# Reading an antibody interface on a bacterial nucleoside phosphorylase

The target is a bacterial pyrimidine/purine nucleoside phosphorylase. Here is its sequence: MDFTNATIIKKANVYFDGKVSSRTVVLPSGERKTLGFMMPGEYVFGTDAPELMELLAGQAEVRLKEEDPPKTYREGDTFSVPGKSSYSIRAITCLDYCCSYL

The binder is an antibody Fv, with its heavy chain marked H: and its light chain L:. It starts as: VH: EVQLVQSGAEVKKPGSSVKVSCKASGYEFLQYHIHWVRQAPGQGLEWIGYIDAFDGEAKYAQKFQGRVTLTSDKSTSTAYMELSSLRSEDTAVYYCARSQPKPSPFDVWGQGTTVTVSS VL: DIQMTQSPSSLSASVGDRVTITCRASEHVGLLLSWYQQKPGKVPKLLIYNAKFLKEGVPSRFSGSGSGTDFTLTISSLQPEDVATYYCQHYYGGKATFGQGTRLEIK

Co-folded model of the target and the binder:
């Protein structure tokens, strides 16, 4: 699935010493998304707006709350993160993903 | 090289306002938030608020709601903080600092701007 | 707004000592907490982010732990250059708040 007529901000967002990177894409509606890549590893991200994570390639384990057992997601899966929250993610493989800000 | 460069020191009378600038360089201004933090003499760090450079939306600490206005200018990569109805207890060093749009710590700080409020 | 309370407000320790500074949030902040070092006349410097991760270039004697509401910064073996004021800061829920600071001195 492709984005059409989108603005792509050329400089990457870089996290965790380069182990996670993404680029911001702005749709004609003004909607902001990021297309990102994660090396294998463990990461914690915070949220302000609610997010929808779509895995385009790879496999990960995600905890929306630290006390929860991890849940496995793979290519084609999505998961939602509440706003004003956080989640942890273990990239089992390299991950290719799209993050939508709701 | 990523930098935040702030405007010079200000001396103001009580009841007036001050506008401090923070010019960003070396990175894509639209992809980061600019936060403002102050530090009164001998005191700790106090968060004022932030502006999202992308859409101009700002959030404020409850203490400053109504007295502070945060703005930015995309064309000059500059953020501004305006504090009104100044009192002597507003005397402080005012810092700008950047963060990622996702909640994150402040990785780059401006050099600080001293604002002195005196009669 | 979430309040951050540091303990102690100040302390003195000898070179080589293990130093522990705590930070308590009035509400849950998950792992979204950082620690800063500020030396006199300088801007704050980020040491630890997401509660436990060392910022690149920060000496390994610094470490962080905790989650939710209770957090700790530890210096395993205090060095003379560690004289500073230390601040915790949360960035949960789209806002940020600093603790009141802990002044660390060498005996």
């Amino acid at each position: 699935m492709d984005f059409t007529n989108a603005t792509i901000i050329k400089k990457a967002n870089v996290y965790f010493d380069g182990k996670v990177s993404s680029r911001t894409v702005v749709l004609p509606s003004g909607e902001r998304k990021t297309l990102g890549f994660m090396m294998p590893g463990e990461y914690v991200f915070g949220t302000d707006a609610p997010e929808l994570m779509e895995l385009l390639a790879g496999q990960a384990e995600v905890r929306l709350k630290e006390e929860d057992p991890p849940k496995t997601y793979r290519e084609g899966d999505t998961f939602s993160v509440p706003g004003k929250s956080s989640y942890s993610i273990r990239a089992i493989t390299c991950l290719d993903y799209c993050c939508s800000y709701l | 090289e990523v930098q935040l460069v702030q405007s010079g020191a200000e001396v103001k009378k009580p009841g007036s306002s001050v506008k401090v600038s923070c010019k960003a360089s070396g990175y894509e201004f639209l992809q980061y938030h600019i936060h403002w933090v102050r530090q009164a003499p001998g005191q700790g760090l106090e968060w004022i608020g932030y502006i999202d450079a992308f859409d101009g939306e700002a959030k404020y600490a409850q203490k400053f709601q109504g007295r502070v206005t945060l703005t930015s200018d995309k064309s000059t990569s500059t953020a501004y903080m305006e504090l009104s109805s100044l009192r002597s207890e507003d005397t402080a060093v005012y810092y700008c600092a950047r963060s990622q749009p996702k909640p994150s710590p402040f990785d780059v700080w401006g050099q600080g701007t001293t604002v002195t409020v005196s009669s | 707004d979430i309040q951050m309370t540091q303990s102690p407000s100040s302390l003195s320790a000898s070179v080589g000592d293990r130093v522990t500074i705590t930070c308590r949030a009035s509400e849950h902040v998950g792992l979204l907490l950082s620690w800063y070092q500020q030396k006199p006349g300088k801007v704050p410097k980020l040491l630890i982010y997401n509660a436990k991760f060392l910022k690149e270039g920060v000496p390994s004697r610094f470490s962080g732990s905790g989650s939710g509401t209770d957090f700790t910064l530890t210096i395993s073996s205090l060095q003379p250059e560690d004289v500073a004021t230390y601040y915790c800061q949360h960035y949960y829920g789209g806002k940020a708040t600093f603790g009141q600071g802990t002044r660390l001195e060498i005996k």

Residues are numbered sequentially along each chain. Whether a variant comes out stronger, weaker or unchanged, that result is calculated, as are the structures; none of it is measured.

The target site is mostly strands with a few loop residues. Greasy side chains (I9, V26, V44, F45) and aromatic ones (Y15, F16, Y101) lie among positive charges (K11, R32, K84) and negative ones (D17, D48, E51, E66). In the starting model, H: spans the stretch from I9 to D48, while L: covers F16, V44, G46 and the K84 to S86 strand.

## H: Y to W at position 50, D to V at 55, K to F at 102, P to L at 103

H:Y50 hydrogen-bonds to target D48. H:K102 packs against F45 and forms a salt bridge with E51, and H:P103 lies against G46, T47 and D48. H:D55 has no steady contact. What happens when all four become more hydrophobic?

The predicted effect is strongly negative, and the starting design remains the running best. The model gives no reliable placement, so new contacts cannot be read. A bulky, greasy phenylalanine beside acidic E51 may be one problem, but the four changes are not separated.

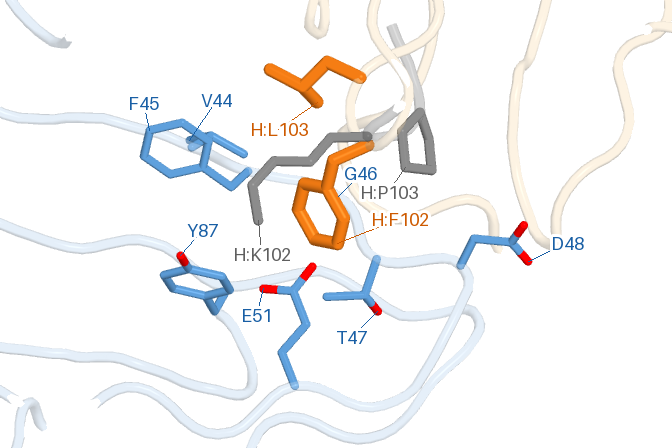
H: K to F at position 102 and P to L at position 103, laid onto the earlier design's pose, with the old side chains gray, the new ones orange and target V44, F45, G46, T47, D48, E51 and Y87 blue. The close-ups each come from a single predicted structure, whose polar contacts are dashed; the description keeps to bonds found in a majority of the models.

## H: E to D at position 28

H:E28 packs against target I9. Aspartate keeps the negative charge but is one carbon shorter. Does that small difference matter?

It does: predicted binding is much weaker, and the running best stands. This is the only change, so the loss belongs to it. No dependable pose emerges, but since the charge is unchanged, the shorter reach toward I9 is the likelier cause.

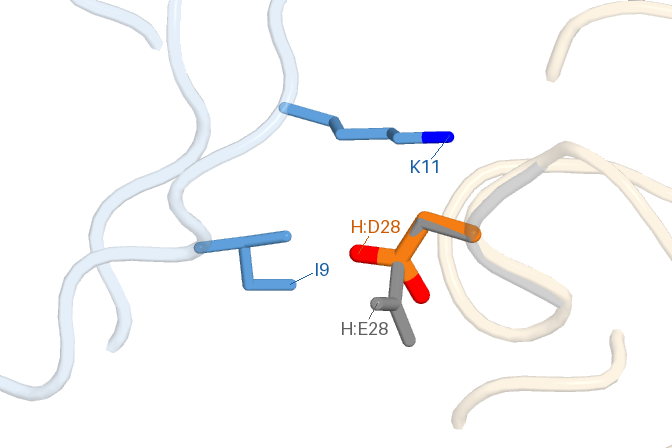
H: E to D at position 28, laid onto the earlier design's pose, with target I9 and K11.

## H: Q to Y at position 31, K to Y at 59; L: E to Y at 56, Y to D at 92

H:Q31 packs against I9 and hydrogen-bonds to T24 and the backbone of K11. H:K59 has a salt bridge with D48 but also sits near like-charged K84. L:E56 is close to like-charged D17, and L:Y92 touches K84 and S85. Can three tyrosines and an aspartate do better?

Predicted binding is weaker, so the running best is kept. The model cannot place this variant with confidence. Tyrosine's extra bulk at H:31 may be a cost, though any of the four could contribute.

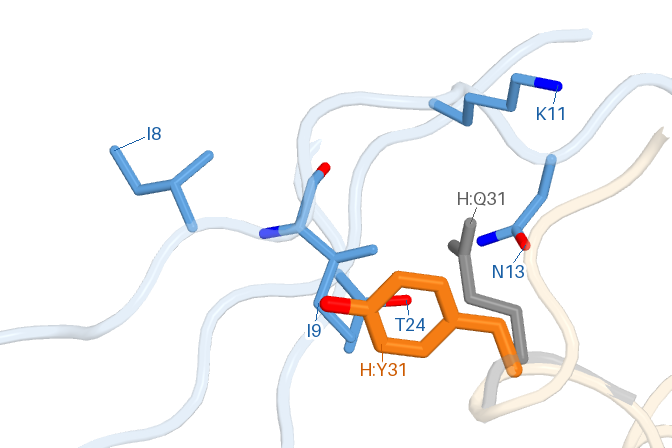
H: Q to Y at position 31, laid onto the earlier design's pose, with target I8, I9, K11, N13 and T24.

## H: Q to L at position 31, F to W at 54, Q to L at 100, P to R at 101

Here H:Q31 would give up its hydrogen bonds to T24 and K11, and H:Q100 its bond to the backbone of V14. H:F54 packs against V26 and R32, and H:P101 touches nothing steadily. Is trading polarity for greasy surface worthwhile?

The predicted effect is positive, and this variant becomes the running best. H:L31 still covers I9, H:L100 still covers Y15, and H:W54 now reaches T24 as well as V26 and R32. Larger hydrophobic and aromatic surface plausibly outweighs the lost hydrogen bonds. H:R101 lies near like-charged R32, an apparent drawback that the group as a whole tolerates.

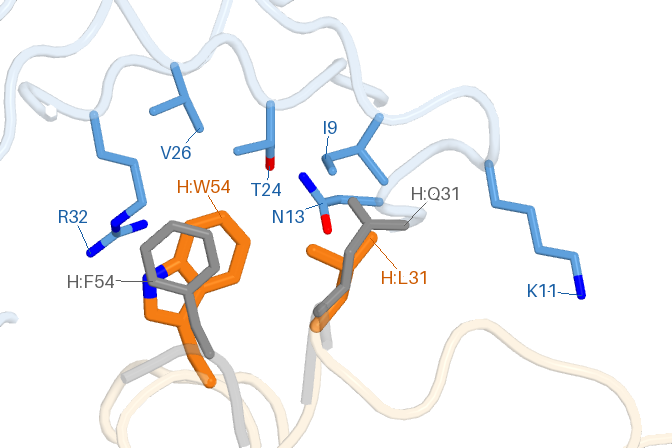
H: Q to L at position 31 and F to W at position 54, with target I9, K11, N13, T24, V26 and R32.

## H: L to S at position 31, R to P at 101; L: Y to V at 49

H:L31 packs against I9, H:R101 sits near R32, and L:Y49 rests on F16. Would smaller side chains suffice?

Predicted binding is weaker, and the running best is unchanged. H:S31 hydrogen-bonds to N13 but leaves I9, H:P101 makes no steady contact, and L:V49 only grazes F16. Serine is probably too short and polar to replace leucine's greasy contact, though the three changes cannot be untangled.

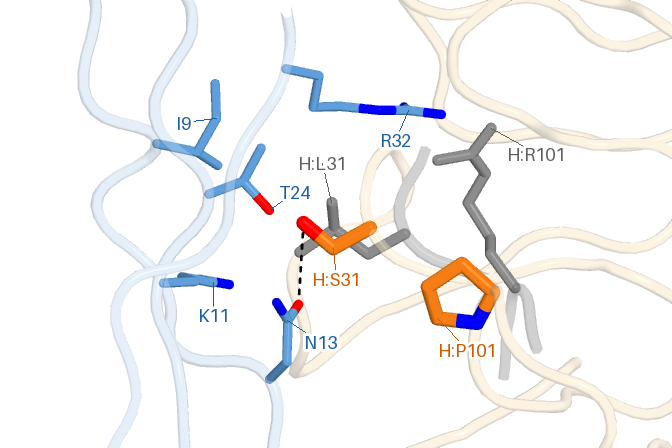
H: L to S at position 31 and R to P at position 101, with target I9, K11, N13, T24 and R32.

## H: H to F at position 33, K to G at 102

H:H33 has no steady contact. H:K102 packs against F45, hydrogen-bonds to the backbone of G46 and pairs with E51. What follows if the lysine's side chain disappears while position 33 turns aromatic?

The predicted effect is strongly negative; the running best holds. The whole pose shifts, H:G102 merely brushes Y15, and H:W54 loses T24 and V26. H:F33 still touches nothing steadily. Removing so much side chain may unsettle the loop in this setting, but the pair is not resolved.

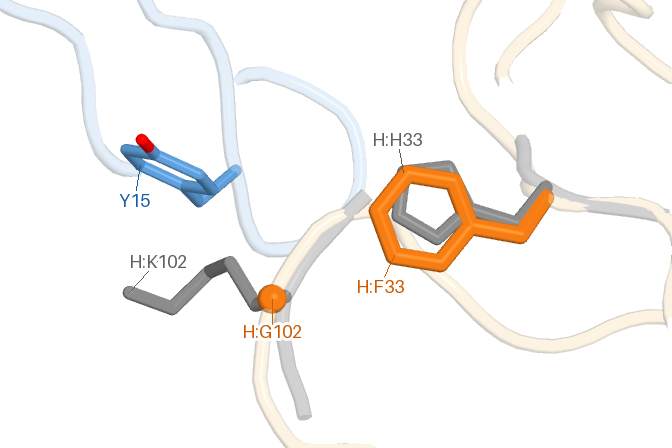
H: K to G at position 102 and H to F at position 33, with the old binder laid onto the new pose and target Y15.

## H: L to I at position 30, H to F at 33

Neither H:L30 nor H:H33 has a steady target contact. Can residues that don't touch the target alter the prediction?

They can: predicted binding is stronger, and the running best now carries I30 and F33. Neither gains a steady contact, so the contacts don't explain the result. The two changes share the credit.

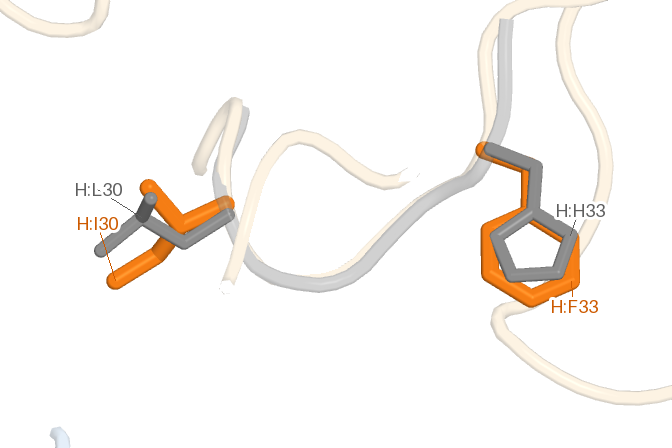
H: L to I at position 30 and H to F at position 33, with no target residue close enough to be drawn.

## H: L to Q at position 31; L: N to W at position 50

The first change restores the starting glutamine where H:L31 packs against I9. L:N50 packs against V44 and hydrogen-bonds to its backbone. Is there room for tryptophan there?

Predicted binding is much weaker, and the running best stays. With no trustworthy pose, the new contacts remain unknown. Tryptophan is far larger than asparagine and may crowd V44, but the return to glutamine could also contribute.

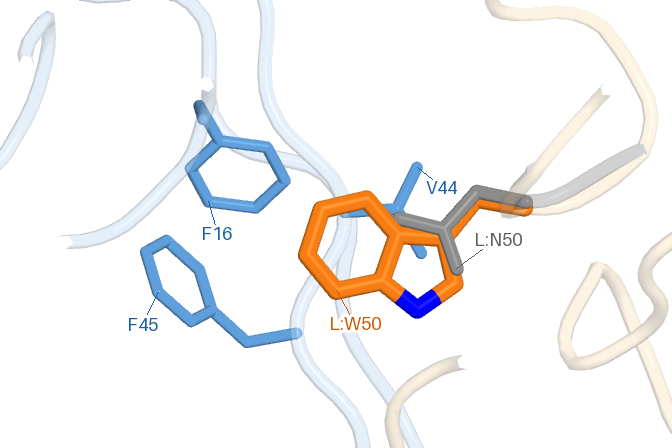
L: N to W at position 50, laid onto the earlier design's pose, with target F16, V44 and F45.

## H: S to R at position 99

H:S99 makes no steady contact. What does a long, positively charged side chain bring?

The predicted effect is positive, the credit goes to this single change, and R99 joins the running best. The arginine itself makes no steady contact here, but its neighbors do: H:R101 now packs against R32 and Y101, and the backbone of H:K102 hydrogen-bonds to Y15. H:K59 loses its salt bridge with D48. The benefit may therefore be indirect.

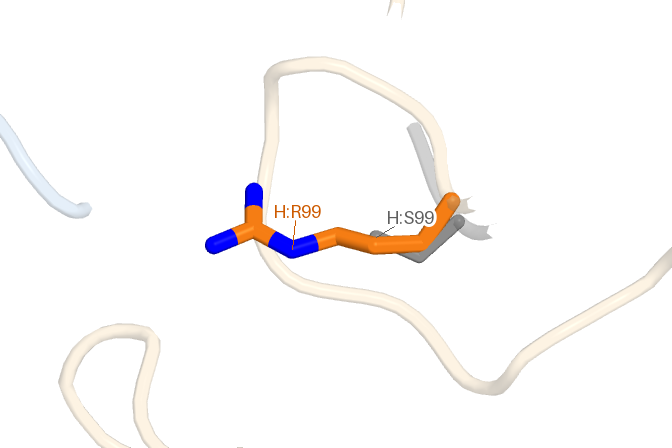
H: S to R at position 99, with no target residue close enough to be drawn.

## H: K to G at position 102, P to M at 103; L: K to T at 95

H:K102 packs against Y15 and F45, pairs with E51 and hydrogen-bonds to Y87. H:P103 lies against G46 and T47, while L:K95 is free of steady contact. Can glycine work at 102 when its neighbor changes too?

Predicted binding is stronger, and this variant is carried forward. H:G102 forms a backbone-to-backbone hydrogen bond with G46, and H:M103 moves onto Y15 and F16. Methionine's long, greasy side chain suits those aromatics, which may offset the lost lysine contacts. L:T95 still touches nothing steadily.

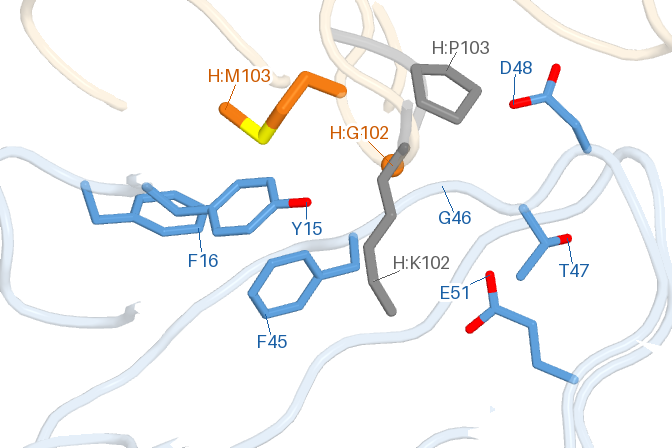
H: K to G at position 102 and P to M at position 103, with target Y15, F16, F45, G46, T47, D48 and E51.

## H: L to E at position 31; L: G to S at 30, Y to D at 49, Y to L at 92

H:L31 now packs against I9 and T24, L:Y49 against F16 and L:Y92 against S85. L:G30 just brushes S86. Does glutamate cost anything where leucine sits?

Overall, the predicted effect is neutral, and the running best is retained. H:E31 leaves I9 but packs against and hydrogen-bonds to T24. L:D49 keeps F16, while L:S30 and L:L92 make only slight contact. H:M103 swaps Y15 and F16 for G46 and T47. Gains and losses may cancel out.

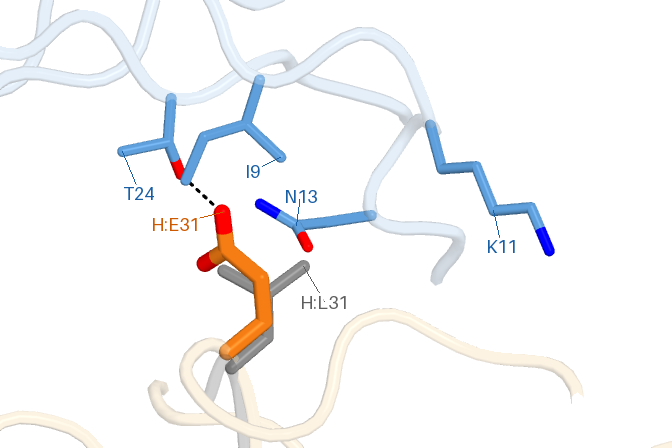
H: L to E at position 31, with target I9, K11, N13 and T24.

## H: Y to F at position 27, R to Y at 99; L: G to K at position 93

In the running best, H:R99 now forms a salt bridge with D48. H:Y27 only skims K11, and L:G93 only skims K84. Can a tyrosine stand in for the arginine?

The predicted effect is strongly negative, so nothing is carried forward. H:Y99 has no steady contact, and L:Y91 also loses D48. Positions H:27 and L:93 touch their partners as lightly as before. Losing the positive charge opposite D48 is a plausible cause, though not an isolated one.

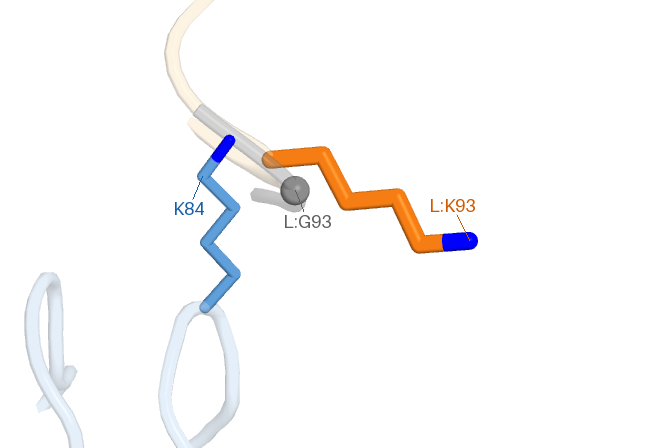
L: G to K at position 93, with target K84.

## H: W to I at position 54; L: G to E at 30, L to F at 32

H:W54 spans I9, T24, V26 and R32. L:L32 packs against G46 and S86, and L:G30 barely meets S86. Can a richer light-chain contact make up for a smaller residue at H:54?

Predicted binding is much weaker, and the running best remains. L:F32 adds V44 and F45, and L:E30 hydrogen-bonds to S86, yet H:I54 keeps only R32. The lost aromatic surface probably weighs heavily, although the changes came together.

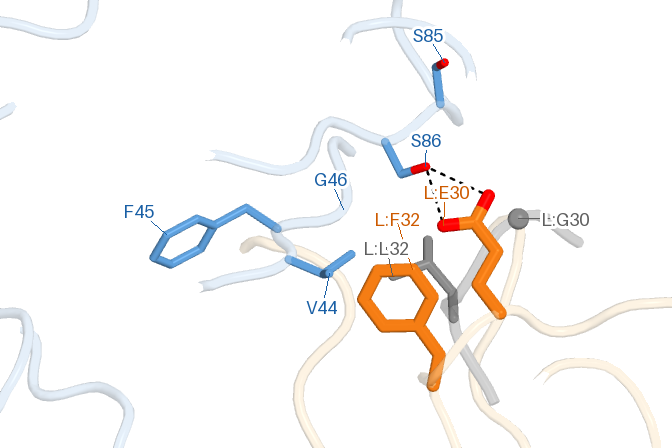
L: L to F at position 32 and G to E at position 30, with target V44, F45, G46, S85 and S86.

## H: R to H at position 99, R to L at 101; L: Y to F at position 91

H:R99 pairs with D48, and L:Y91 packs against and hydrogen-bonds to it. H:R101 packs against R32 and Y101, with a backbone hydrogen bond to Y15. How much depends on these polar groups?

A great deal, it seems: the predicted effect is strongly negative, and the running best is unchanged. H:H99 and L:F91 have no steady contact, and H:L101 turns to D48, a poor partner for a greasy side chain. Acidic D48 loses both polar partners, a likely but shared cause.

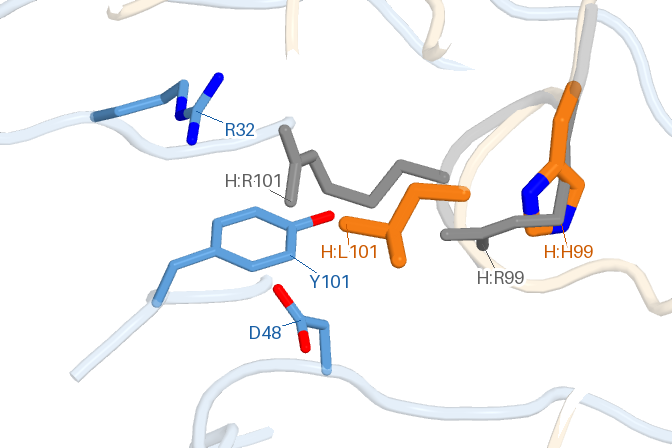
H: R to L at position 101 and R to H at position 99, with target R32, D48 and Y101.

## H: Y to F at position 32, G to S at 102, P to Q at 105

H:Y32 and H:P105 have no steady contacts, while H:G102 bonds backbone to backbone with G46. Do such modest changes register?

They do: predicted binding is stronger, and all three enter the running best. H:S102 keeps the backbone bond, and H:M103 adds F45, but H:R101 loses its backbone bond to Y15. F32 and Q105 remain without steady contact. So mixed a picture leaves the improvement largely unexplained.

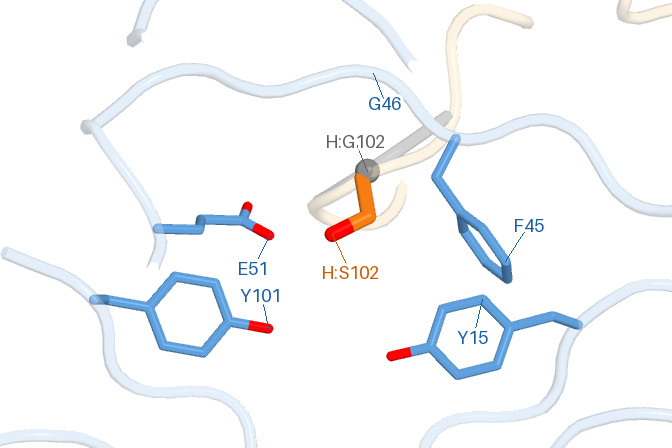
H: G to S at position 102, with target Y15, F45, G46, E51 and Y101.

## L: N to R at position 50, E to R at 56, G to R at 94

L:N50 packs against V44 and hydrogen-bonds to its backbone, L:E56 sits near like-charged D17, and L:G94 grazes K84. Should three arginines help near an acidic residue?

The predicted effect is negative, and the running best stays. L:R50 keeps its bonds and adds F16, and L:R94 reaches D48 and K84, but L:R56 hardly meets D17. L:L32 also loses G46. More contacts do not bring a better prediction here, and the model doesn't show why.

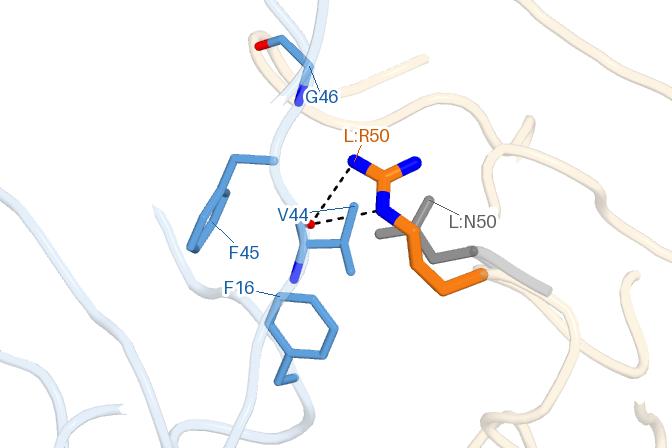
L: N to R at position 50, with target F16, V44, F45 and G46.

## H: L to D at position 31, S to G at 102, M to F at 103; L: N to Q at position 50

H:L31 covers I9, H:S102 bonds to G46 through its backbone, H:M103 packs against Y15, F16 and F45, and L:N50 holds V44. Are these close substitutes good enough?

Predicted binding is weaker, and the running best is kept. Contacts at H:102, H:103 and L:50 are preserved. H:D31, however, trades I9 for hydrogen bonds to N13 and T24, and H:W54 loses T24. A short, charged residue suits greasy I9 poorly, which may explain part of the drop.

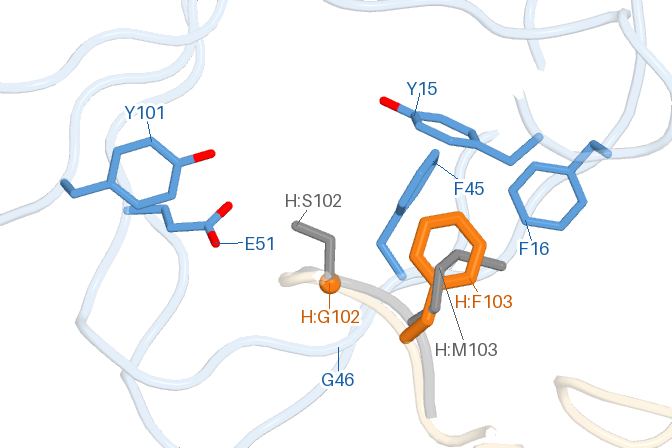
H: M to F at position 103 and S to G at position 102, with target Y15, F16, F45, G46, E51 and Y101.

## H: L to N at position 31, R to E at 99; L: L to I at 31, L to F at 54

H:L31 covers I9, H:R99 pairs with D48, L:L31 packs against V44 and E66, and L:L54 only brushes D17. What if the charge facing D48 is reversed?

Predicted binding is much weaker, and the running best is unchanged. No pose is reliable enough to describe. Glutamate near acidic D48 would be expected to repel it, but three other changes share the blame.

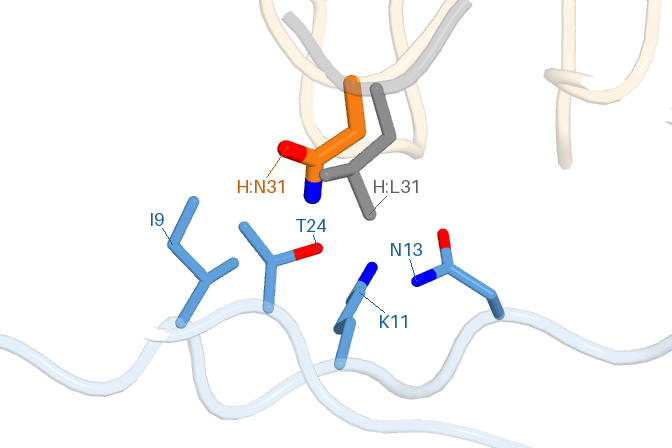
H: L to N at position 31, laid onto the earlier design's pose, with target I9, K11, N13 and T24.

## The overall best

The best design is the one carrying F32, S102 and Q105 on H:. Its predicted binding is far stronger than the starting design's, and its modelled interface is confident. Its sequence is: VH: EVQLVQSGAEVKKPGSSVKVSCKASGYEFILFFIHWVRQAPGQGLEWIGYIDAWDGEAKYAQKFQGRVTLTSDKSTSTAYMELSSLRSEDTAVYYCARRLRSMSQFDVWGQGTTVTVSS VL: DIQMTQSPSSLSASVGDRVTITCRASEHVGLLLSWYQQKPGKVPKLLIYNAKFLKEGVPSRFSGSGSGTDFTLTISSLQPEDVATYYCQHYYGGTATFGQGTRLEIK

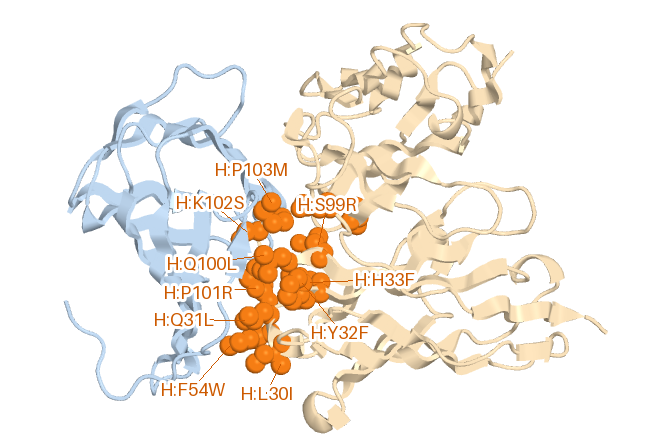
The whole final complex, with the target pale blue, the binder pale orange and the side chains that differ from the start shown as orange spheres.

## What this target wants from a binder

The predictions favor a heavy chain that covers the I9 to R32 surface with hydrophobic and aromatic side chains. At H:54, tryptophan spans the most ground, and the variant with isoleucine fares badly. At H:31, leucine covers I9. Variants with serine, aspartate, asparagine or a restored glutamine are weaker, while one with glutamate is level, all in mixed company. H:28 wants glutamate, and its shortening to aspartate is the clearest single loss.

Around D48, the favored pattern is arginine at H:99 and tyrosine at L:91. Arginine at H:99 helps on its own, and variants replacing it with tyrosine, histidine or glutamate all fall sharply. Arginine at H:101 also looks worth keeping, despite its proximity to R32.

At H:102, a small residue that bonds to G46 through its backbone works beside methionine at H:103, which fits among Y15, F16 and F45. Glycine at 102 fails in an earlier setting, so the two positions are best considered together.

On L:, asparagine at 50 holds V44, and no variant replacing it improves. Leucine at 32 and tyrosine at 49 complete the surface, though the evidence at 49 is mixed.

What to avoid, then, is short or polar replacements over I9, loss or reversal of positive charge facing D48, and bulk at L:50. Extra contacts alone are no guarantee, and some gains, such as those at H:30 with H:33, come from residues that show no direct contact when introduced.